Mutating a minibinder against a bacterial peptidase S8/S53 domain-containing protein

Target sequence: MIIEVGEKVHVVYRSLYENSTRRHFIGVVVSAQDALCRIEGYAFVYDAKKTEFEKKDKLRTTIIDLAESGYVVNIVDTGVDIKDVHYRYMSGVGLMATDGKDFLLDINEFGSRS

Starting binder sequence: DREIEELIDRMYRMAERIAEENGVSLEAVLDVLRDFIKNSDLDDPDEALHNFYAVLLRLVRRARRSQ

The two are predicted to dock like this:
Amino acid sequence: MIIEVGEKVHVVYRSLYENSTRRHFIGVVVSAQDALCRIEGYAFVYDAKKTEFEKKDKLRTTIIDLAESGYVVNIVDTGVDIKDVHYRYMSGVGLMATDGKDFLLDINEFGSRS
Amino acid sequence: DREIEELIDRMYRMAERIAEENGVSLEAVLDVLRDFIKNSDLDDPDEALHNFYAVLLRLVRRARRSQ
């Protein structure tokens, strides 16, 4: 997989540990080497009590292996301001990521656990 | 911060275990740890441990391909 600096990604983490919290990340690639990327963005963490993902307000930087981790990675259009991206549950459709404008990403298949 | 120091200790022990179990250089895994600490926010331990573990496994896989 070829990932370039400035690209935006939505990442669905695979659970690596028993009882780990479900989480996603949306961010901008700041540097990359063989899809090992330093990414700046926002975390979404599942709150089981509320049965919903909560977007954490803090802009954060982390290192994510986008190629070999087993995480699900979606490319987000570069015109999308990732600060505006939030999750919206739409009755009859399910969970969607949106920027409140033209960006829509169906995350049911990625964030669901059967 | 005590919580961050405890996280770094956990990551260090994880790196040592992975190096030993997989026959990968301790120097190599510790270089990865130092780079991760320098370039990542560590105030979310679950995020840090997940991402670091995945990076360690990447190192192991690449070492095996080089054999």
């Amino acid at each position: 997989m070829i990932i370039e600096v400035g690209e935006k990604v939505h990442v669905v983490y695979r659970s690596l540990y028993e009882n780990s919290t479900r989480r996603h990340f949306i961010g901008v690639v700041v540097s990359a080497q063989d899809a090992l990327c330093r990414i700046e963005g926002y975390a979404f963490v599942y709150d089981a009590k509320k049965t919903e993902f909560e977007k954490k307000d803090k802009l954060r930087t982390t290192i994510i292996d986008l190629a070999e981790s087993g995480y699900v990675v979606n490319i987000v259009d570069t015109g999308v301001d990732i600060k505006d991206v939030h999750y919206r549950y739409m009755s009859g459709v399910g969970l969607m990521a949106t920027d409140g404008k033209d960006f829509l990403l169906d995350i049911n298949e990625f964030g669901s656990r059967s | 911060d005590r919580e961050i120091e405890e996280l770094i200790d956990r990551m260090y022990r994880m790196a040592e275990r992975i190096a030993e179990e997989n026959g990968v250089s301790l120097e190599a895994v510790l270089d990865v740890l130092r780079d991760f600490i320098k370039n990542s926010d560590l105030d979310d331990p679950d995020e840090a441990l997940h991402n670091f573990y995945a990076v360690l496994l990447r190192l192991v896989r690449r070492a095996r391909r080089s054999q």

All structures and outcomes here are computed predictions, and none has been tested by experiment.

1. Problem: In binder helix 3, E47 forms salt bridges with target R23 and R60, while H50 rests against target Y13, L16 and Y17. Can I order E47Y with H50M without worrying about losing binding? Solution: No, predicted binding drops sharply, and the starting design remains the running best. No reliable binding position emerges. Losing the charge pairs, the histidine ring or both may be responsible.

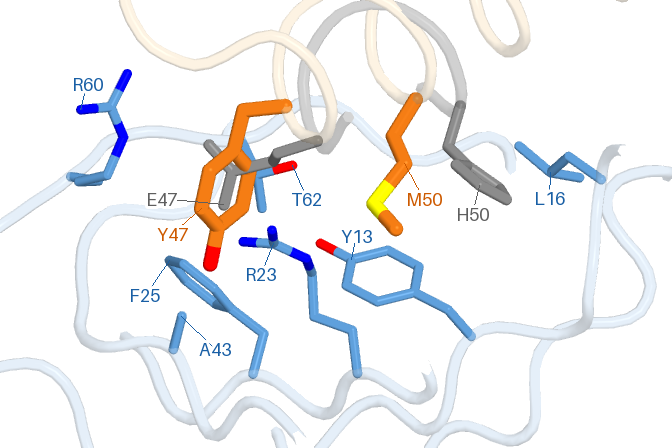
E47Y and H50M near target Y13, L16, R23 and R60, with old side chains gray, new ones orange and target residues blue. In every panel, a dashed line is a polar contact in that particular model; the text counts only contacts that most of the models share.

2. Problem: D46M and A54L alter binder helix 3, where D46 pairs with target R23 and A54 just grazes target L16, D65, S69 and Y71. Is this variant worth synthesizing if my goal is tighter binding? Solution: No, it is predicted to bind far worse and is set aside. Its placement is uncertain. Methionine cannot keep the salt bridge, and leucine may need more room than alanine's site offers.

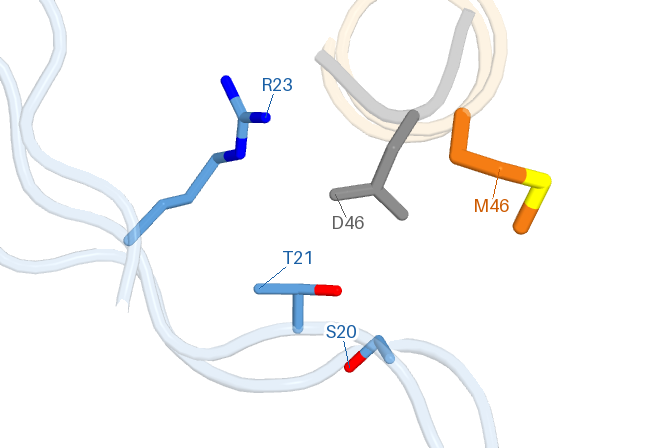
D46M laid onto the earlier design's pose, near target S20, T21 and R23.

3. Problem: D41W replaces a binder loop residue that lies against target R60 and hydrogen-bonds to the backbone of target T61. A54F enlarges the alanine that grazes the target. For binding, is this variant an upgrade or a downgrade? Solution: A large predicted downgrade, so neither mutation is kept. The new contacts cannot be assigned, but either bulky ring could stop the binder from approaching closely.

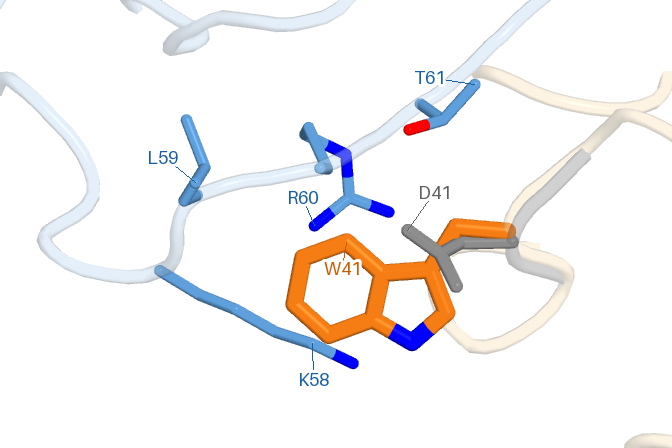
D41W laid onto the earlier design's pose, near target K58, R60 and T61.

4. Problem: Binder D46 pairs with target R23, and binder H50 lies against target Y13, L16 and Y17. Do D46Y and H50Y make this binder stickier to the target? Solution: No, it is predicted to be much less sticky and is dropped. It finds no convincing fit. Tyrosine removes the charge at 46 and, although aromatic like histidine, may be too large at 50.

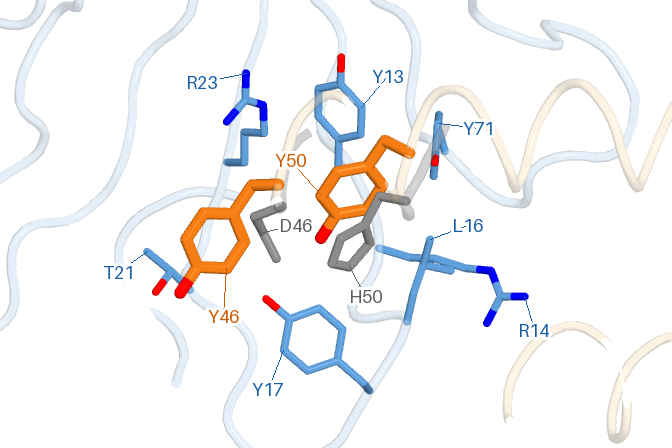
D46Y and H50Y near target Y13, L16, Y17 and R23.

5. Problem: M14A shortens a residue in binder helix 1 with no consistent target contact, and D41G removes the loop side chain beside target R60 and T61. In what direction, if any, would they move binding? Solution: Downward in the prediction, so the running best stands. The bound arrangement is unresolved. Glycine may loosen the loop, or alanine may weaken the binder's own packing.

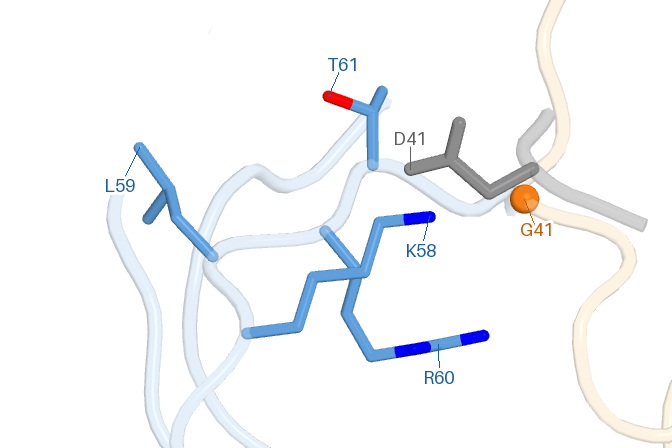
D41G laid onto the earlier design's pose, near target K58, R60 and T61.

6. Problem: H50M replaces the binder histidine beside target Y13, L16 and Y17. Farther along helix 3, R62Y replaces an arginine paired with target D34 and E68. Where does this variant land relative to the running best? Solution: Below it in predicted binding, and it is discarded. No dependable pose appears. Both designs with H50M so far lose ground, which casts suspicion on it, though giving up R62's salt bridges could also explain this result.

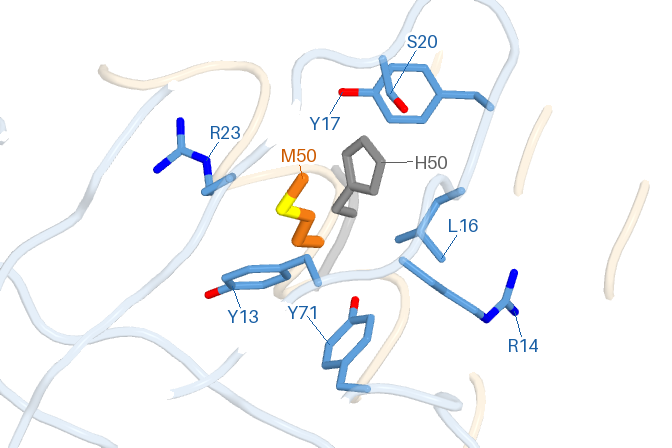
H50M near target Y13, L16, Y17 and Y71.

7. Problem: In the binder loop, D41 touches target R60 and T61, and D44 forms a salt bridge with target R23. Can I order D41W with D44Q without worrying about losing binding? Solution: No, binding is expected to fall steeply, so the starting design stays. The variant cannot be placed reliably. Removing two negative charges plausibly weakens the loop's attraction to this positive patch, and tryptophan's bulk may add to the cost.

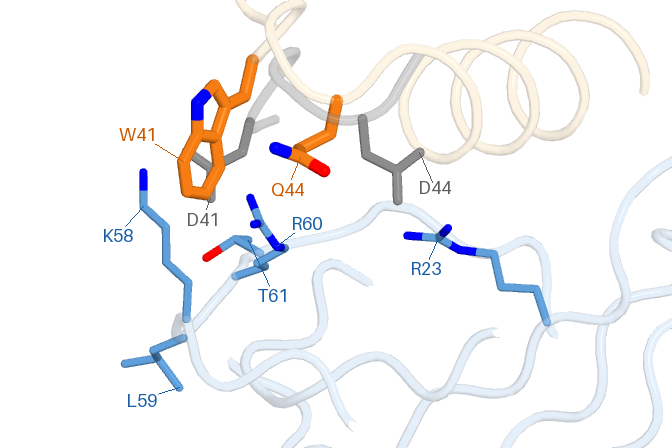
D41W and D44Q near target R23, K58, R60 and T61.

8. Problem: E47G and N51S shrink two residues a turn apart on binder helix 3. E47 pairs with target R23 and R60, and N51 hydrogen-bonds to target Y13 and T62. Is this variant worth synthesizing for tighter binding? Solution: Yes, likely worth it: predicted binding improves greatly, and it becomes the running best. G47 only brushes target R23 and T62. S51 keeps a hydrogen bond to T62, adds one to the backbone of target I63 and nestles against that residue. The whole binder shifts, bringing its R10, M14 and D44 against target Y17, L16 and R60, respectively. Binder F36 and N39 leave target I63, and binder D41 no longer leans on target R60. Smaller side chains may let helix 3 sit more snugly, but neither mutation can be credited alone.

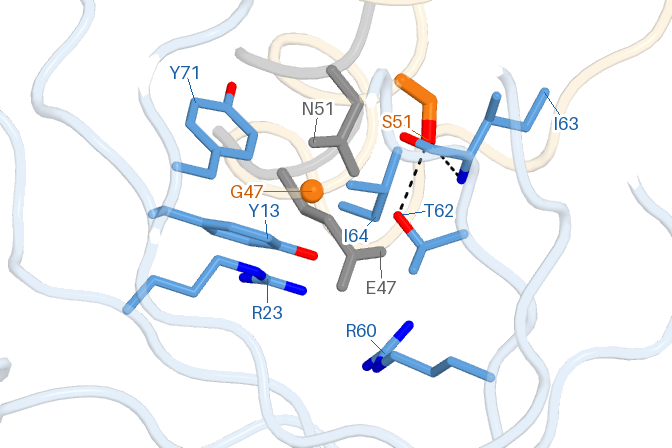
E47G and N51S near target Y13, R23, R60, T62 and I63.

9. Problem: In the shifted pose, binder H50 touches target Y13 and L16 and hydrogen-bonds to target Y71. Binder Y53 hydrogen-bonds to target R14 and covers target L16, S69 and Y71. Is H50M with Y53I an upgrade or a downgrade? Solution: A large downgrade in predicted binding, so it is not carried forward. There is no trustworthy pose to inspect. This patch may favor rings that can both pack and hydrogen-bond, and neither replacement has one.

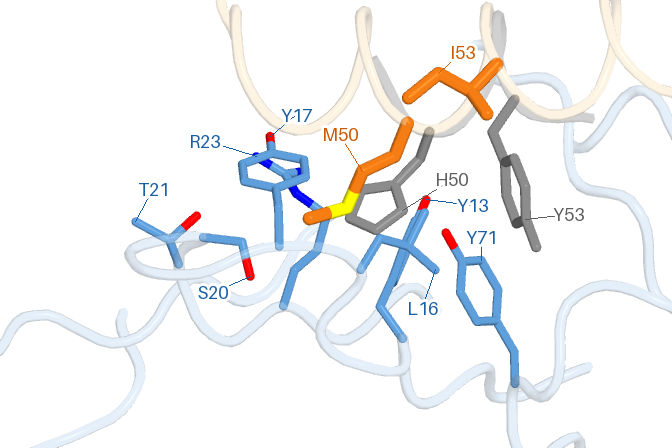
H50M and Y53I near target Y13, L16, Y17 and Y71.

10. Problem: On binder helix 3, H50 meets target Y13, L16 and Y71, while L57 lies against target D65, E68 and S69. Do H50Q and L57P make the binder stickier? Solution: No, far less sticky by prediction, and both are dropped. The new contacts are uncertain. Proline lacks the backbone NH that a helix needs and may distort helix 3, while glutamine gives up histidine's flat ring.

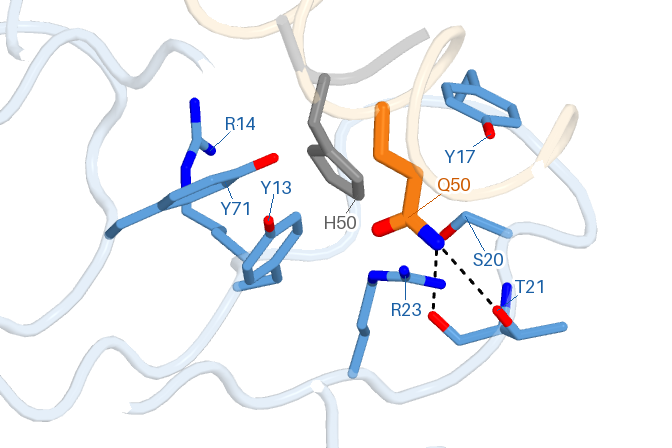
H50Q near target Y13, R14, Y17 and Y71.

11. Problem: L57V shortens the binder leucine touching target D65, E68 and S69, and R58K replaces its neighbor, which rests on target D34 and L36. In what direction, if any, would they move binding? Solution: Sharply downward in the prediction, leaving the running best unchanged. No clear docking emerges. Although both swaps look conservative, valine has less reach and suits helices less well, and lysine lacks arginine's broad tip. Either difference could matter.

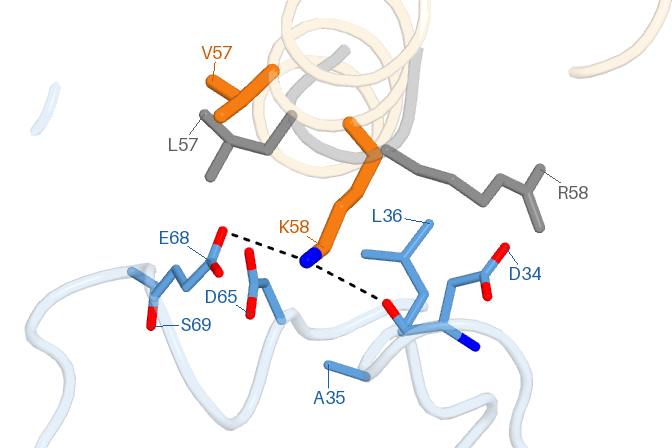
L57V and R58K near target D34, L36, D65, E68 and S69.

12. Problem: D44G removes a binder loop side chain now paired with target R23 and R60. Y53D replaces the ring contacting target R14, L16, S69 and Y71. Where does this variant land relative to the running best? Solution: Far below it in predicted binding, so it is set aside. Its position on the target is unsettled. Lost salt bridges and a charge placed beside the nonpolar target L16 are both plausible causes.

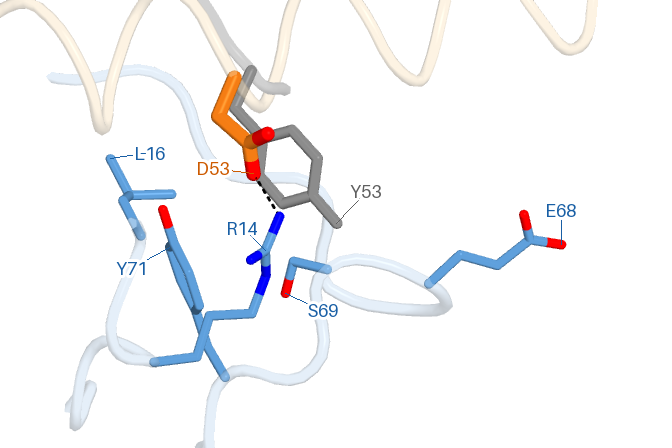
Y53D near target R14, L16, S69 and Y71.

13. Problem: Late in binder helix 3, R61 forms salt bridges with target D65 and E68 and hydrogen-bonds to the backbone of target D34. Binder R65 has no lasting contact. Can I order R61K with R65H without worrying about losing binding? Solution: No, predicted binding drops heavily, and neither is kept. K61 merely skims target A35, A67 and E68, and H65 stays unengaged. The contacts point to position 61, where arginine's forked tip can probably reach several partners in a way lysine cannot.

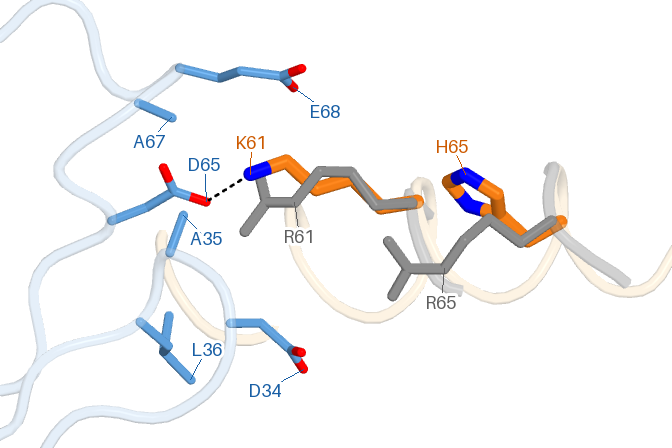
R61K and R65H near target D34, D65, A67 and E68.

14. Problem: S40E changes a binder loop serine with no regular target contact, and G47N adds a side chain where glycine brushes target R23 and T62. Is this variant worth synthesizing for tighter binding? Solution: Yes, predicted binding improves, and it becomes the running best. E40 forms a salt bridge with target R38. N47 lies against target T62 and hydrogen-bonds to it and to the backbone of target T61. Binder V55 gains contact with target I63, while binder R10 and M14 leave target Y17 and L16. The gain may come from the charge pair, the hydrogen bonds or both.

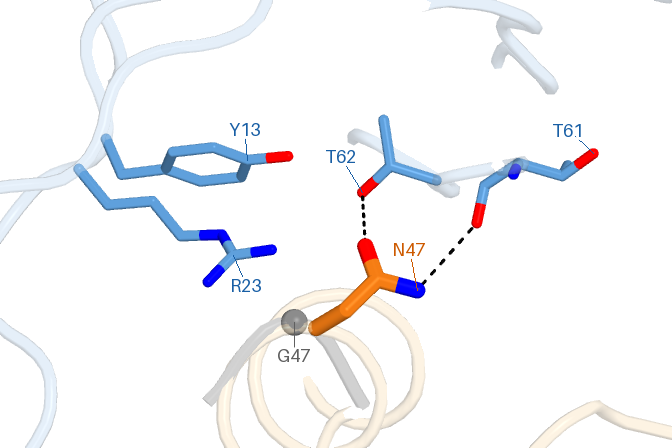
G47N near target Y13, R23, T61 and T62.

15. Problem: Binder E40 pairs with target R38, and binder A54 now sits against target I63, I64 and D65. Is E40W with A54V an upgrade or a downgrade? Solution: A steep predicted downgrade, so the running best holds. The complex has no dependable arrangement. Tryptophan cannot form the salt bridge, and even valine may be too wide where helix 3 meets the target strand.

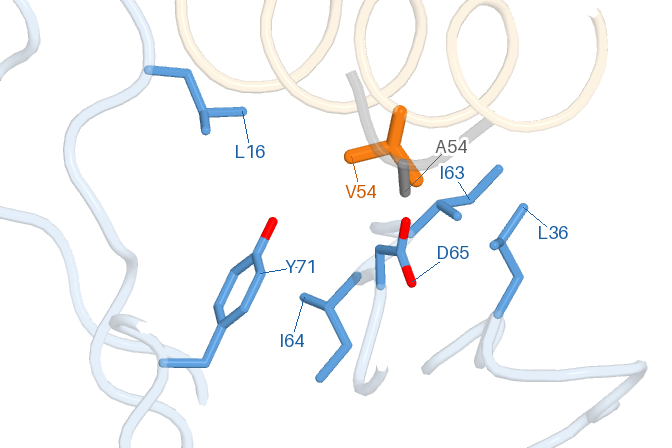
A54V near target I63, I64 and D65.

16. Problem: D44E lengthens the binder loop acid paired with target R23 and R60, and A54L enlarges the alanine against target I63, I64 and D65. Do they make the binder stickier? Solution: No, it is modelled as much less sticky and is discarded. Its contacts cannot be established. The charge at 44 survives, so crowding at 54 is a likely cause, consistent with the valine and phenylalanine designs. Glutamate's extra length could also contribute.

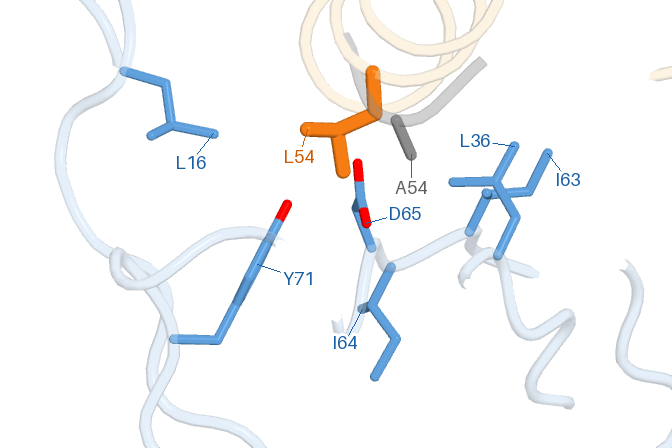
A54L near target L16, I63, I64 and D65.

17. Problem: In binder helix 3, D46 now hydrogen-bonds to target Y17, and L57 touches target D65, E68 and S69. In what direction, if any, would D46E with L57M move binding? Solution: Downward by prediction, so neither is adopted. E46 only grazes target R23, and M57 retains just target E68. Binder L49 leaves target Y17, binder H50 loses its hydrogen bond to target Y71, and binder Y53 trades packing against target S69 for R14. The longer, more flexible side chains seem to disturb the fit along the helix.

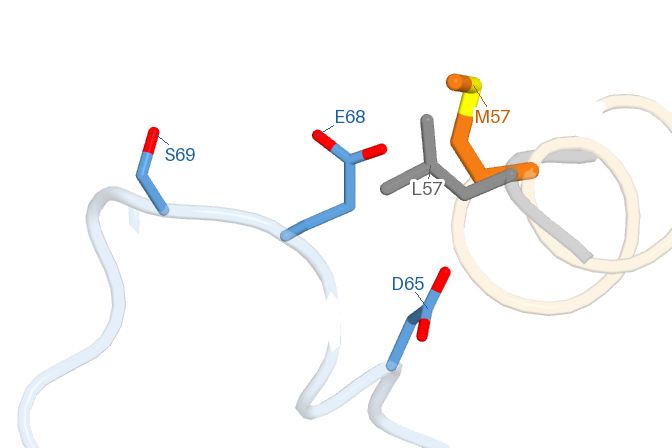
L57M near target D65, E68 and S69.

18. Problem: N47D puts a charge on the binder residue bonded to target T61 and T62. R61H replaces the arginine engaging target D34, D65, A67 and E68. Where does this variant land relative to the running best? Solution: Far below it in predicted binding, and it is not kept. D47 pairs with target R60 and keeps the T62 hydrogen bond but loses the one to T61. H61 makes only a hydrogen bond to target E68, while binder D41 gains a salt bridge with target K58. As with R61K, losing the arginine's network may dominate, though N47D could share the blame.

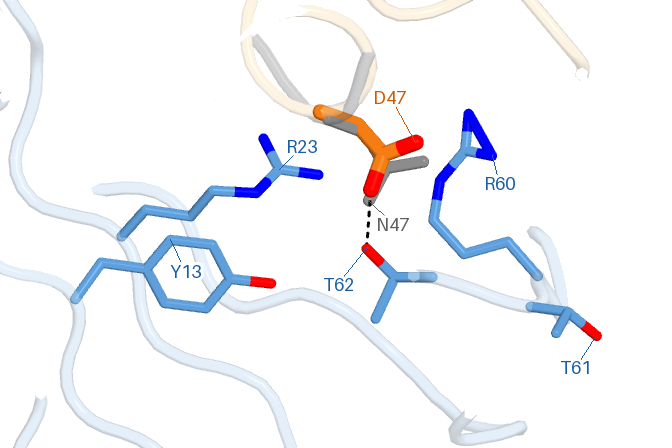
N47D near target R23, R60, T61 and T62.

The best design overall is design 14, which differs from the start by S40E, E47N and N51S. It is predicted to bind far better than the start, with a confidently modelled interface.

Final binder sequence: DREIEELIDRMYRMAERIAEENGVSLEAVLDVLRDFIKNEDLDDPDNALHSFYAVLLRLVRRARRSQ

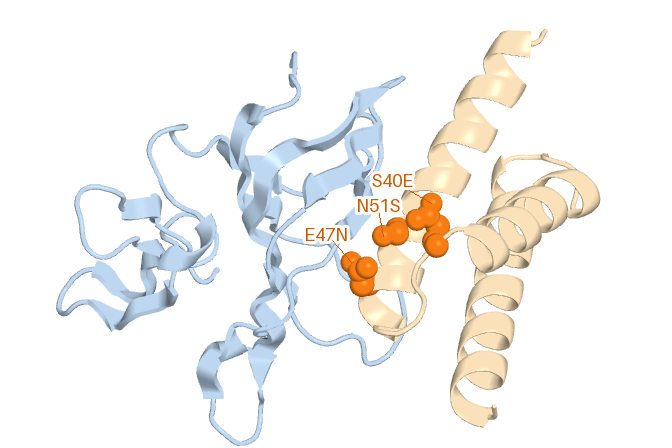
The whole final complex, with the target pale blue, the binder pale orange and the side chains that differ from the start as orange spheres.

The predictions favor a binder whose helix 3 lies close along the target strand from T61 to D65. That fit suits a compact, neutral hydrogen-bonding residue at binder position 47 (asparagine), a small polar one at 51 (serine) and alanine at 54. Beside them, the polar rings of binder H50 and Y53 cover the patch around target Y13, L16 and Y71, and leucine at 57 reaches target D65, E68 and S69.

Matching charges are favored at both ends. The binder's acidic E40, D43 and D44 face target R38, K58, R60 and R23, while its R61, R62 and R64 face target D34, D65 and E68. Position 61 appears to need arginine specifically.

Because every design changes two residues, advice about single positions is an inference. With that limit, the predictions argue against enlarging binder A54, replacing H50, Y53, L57 or R61, stripping acids from the loop, or putting proline in helix 3.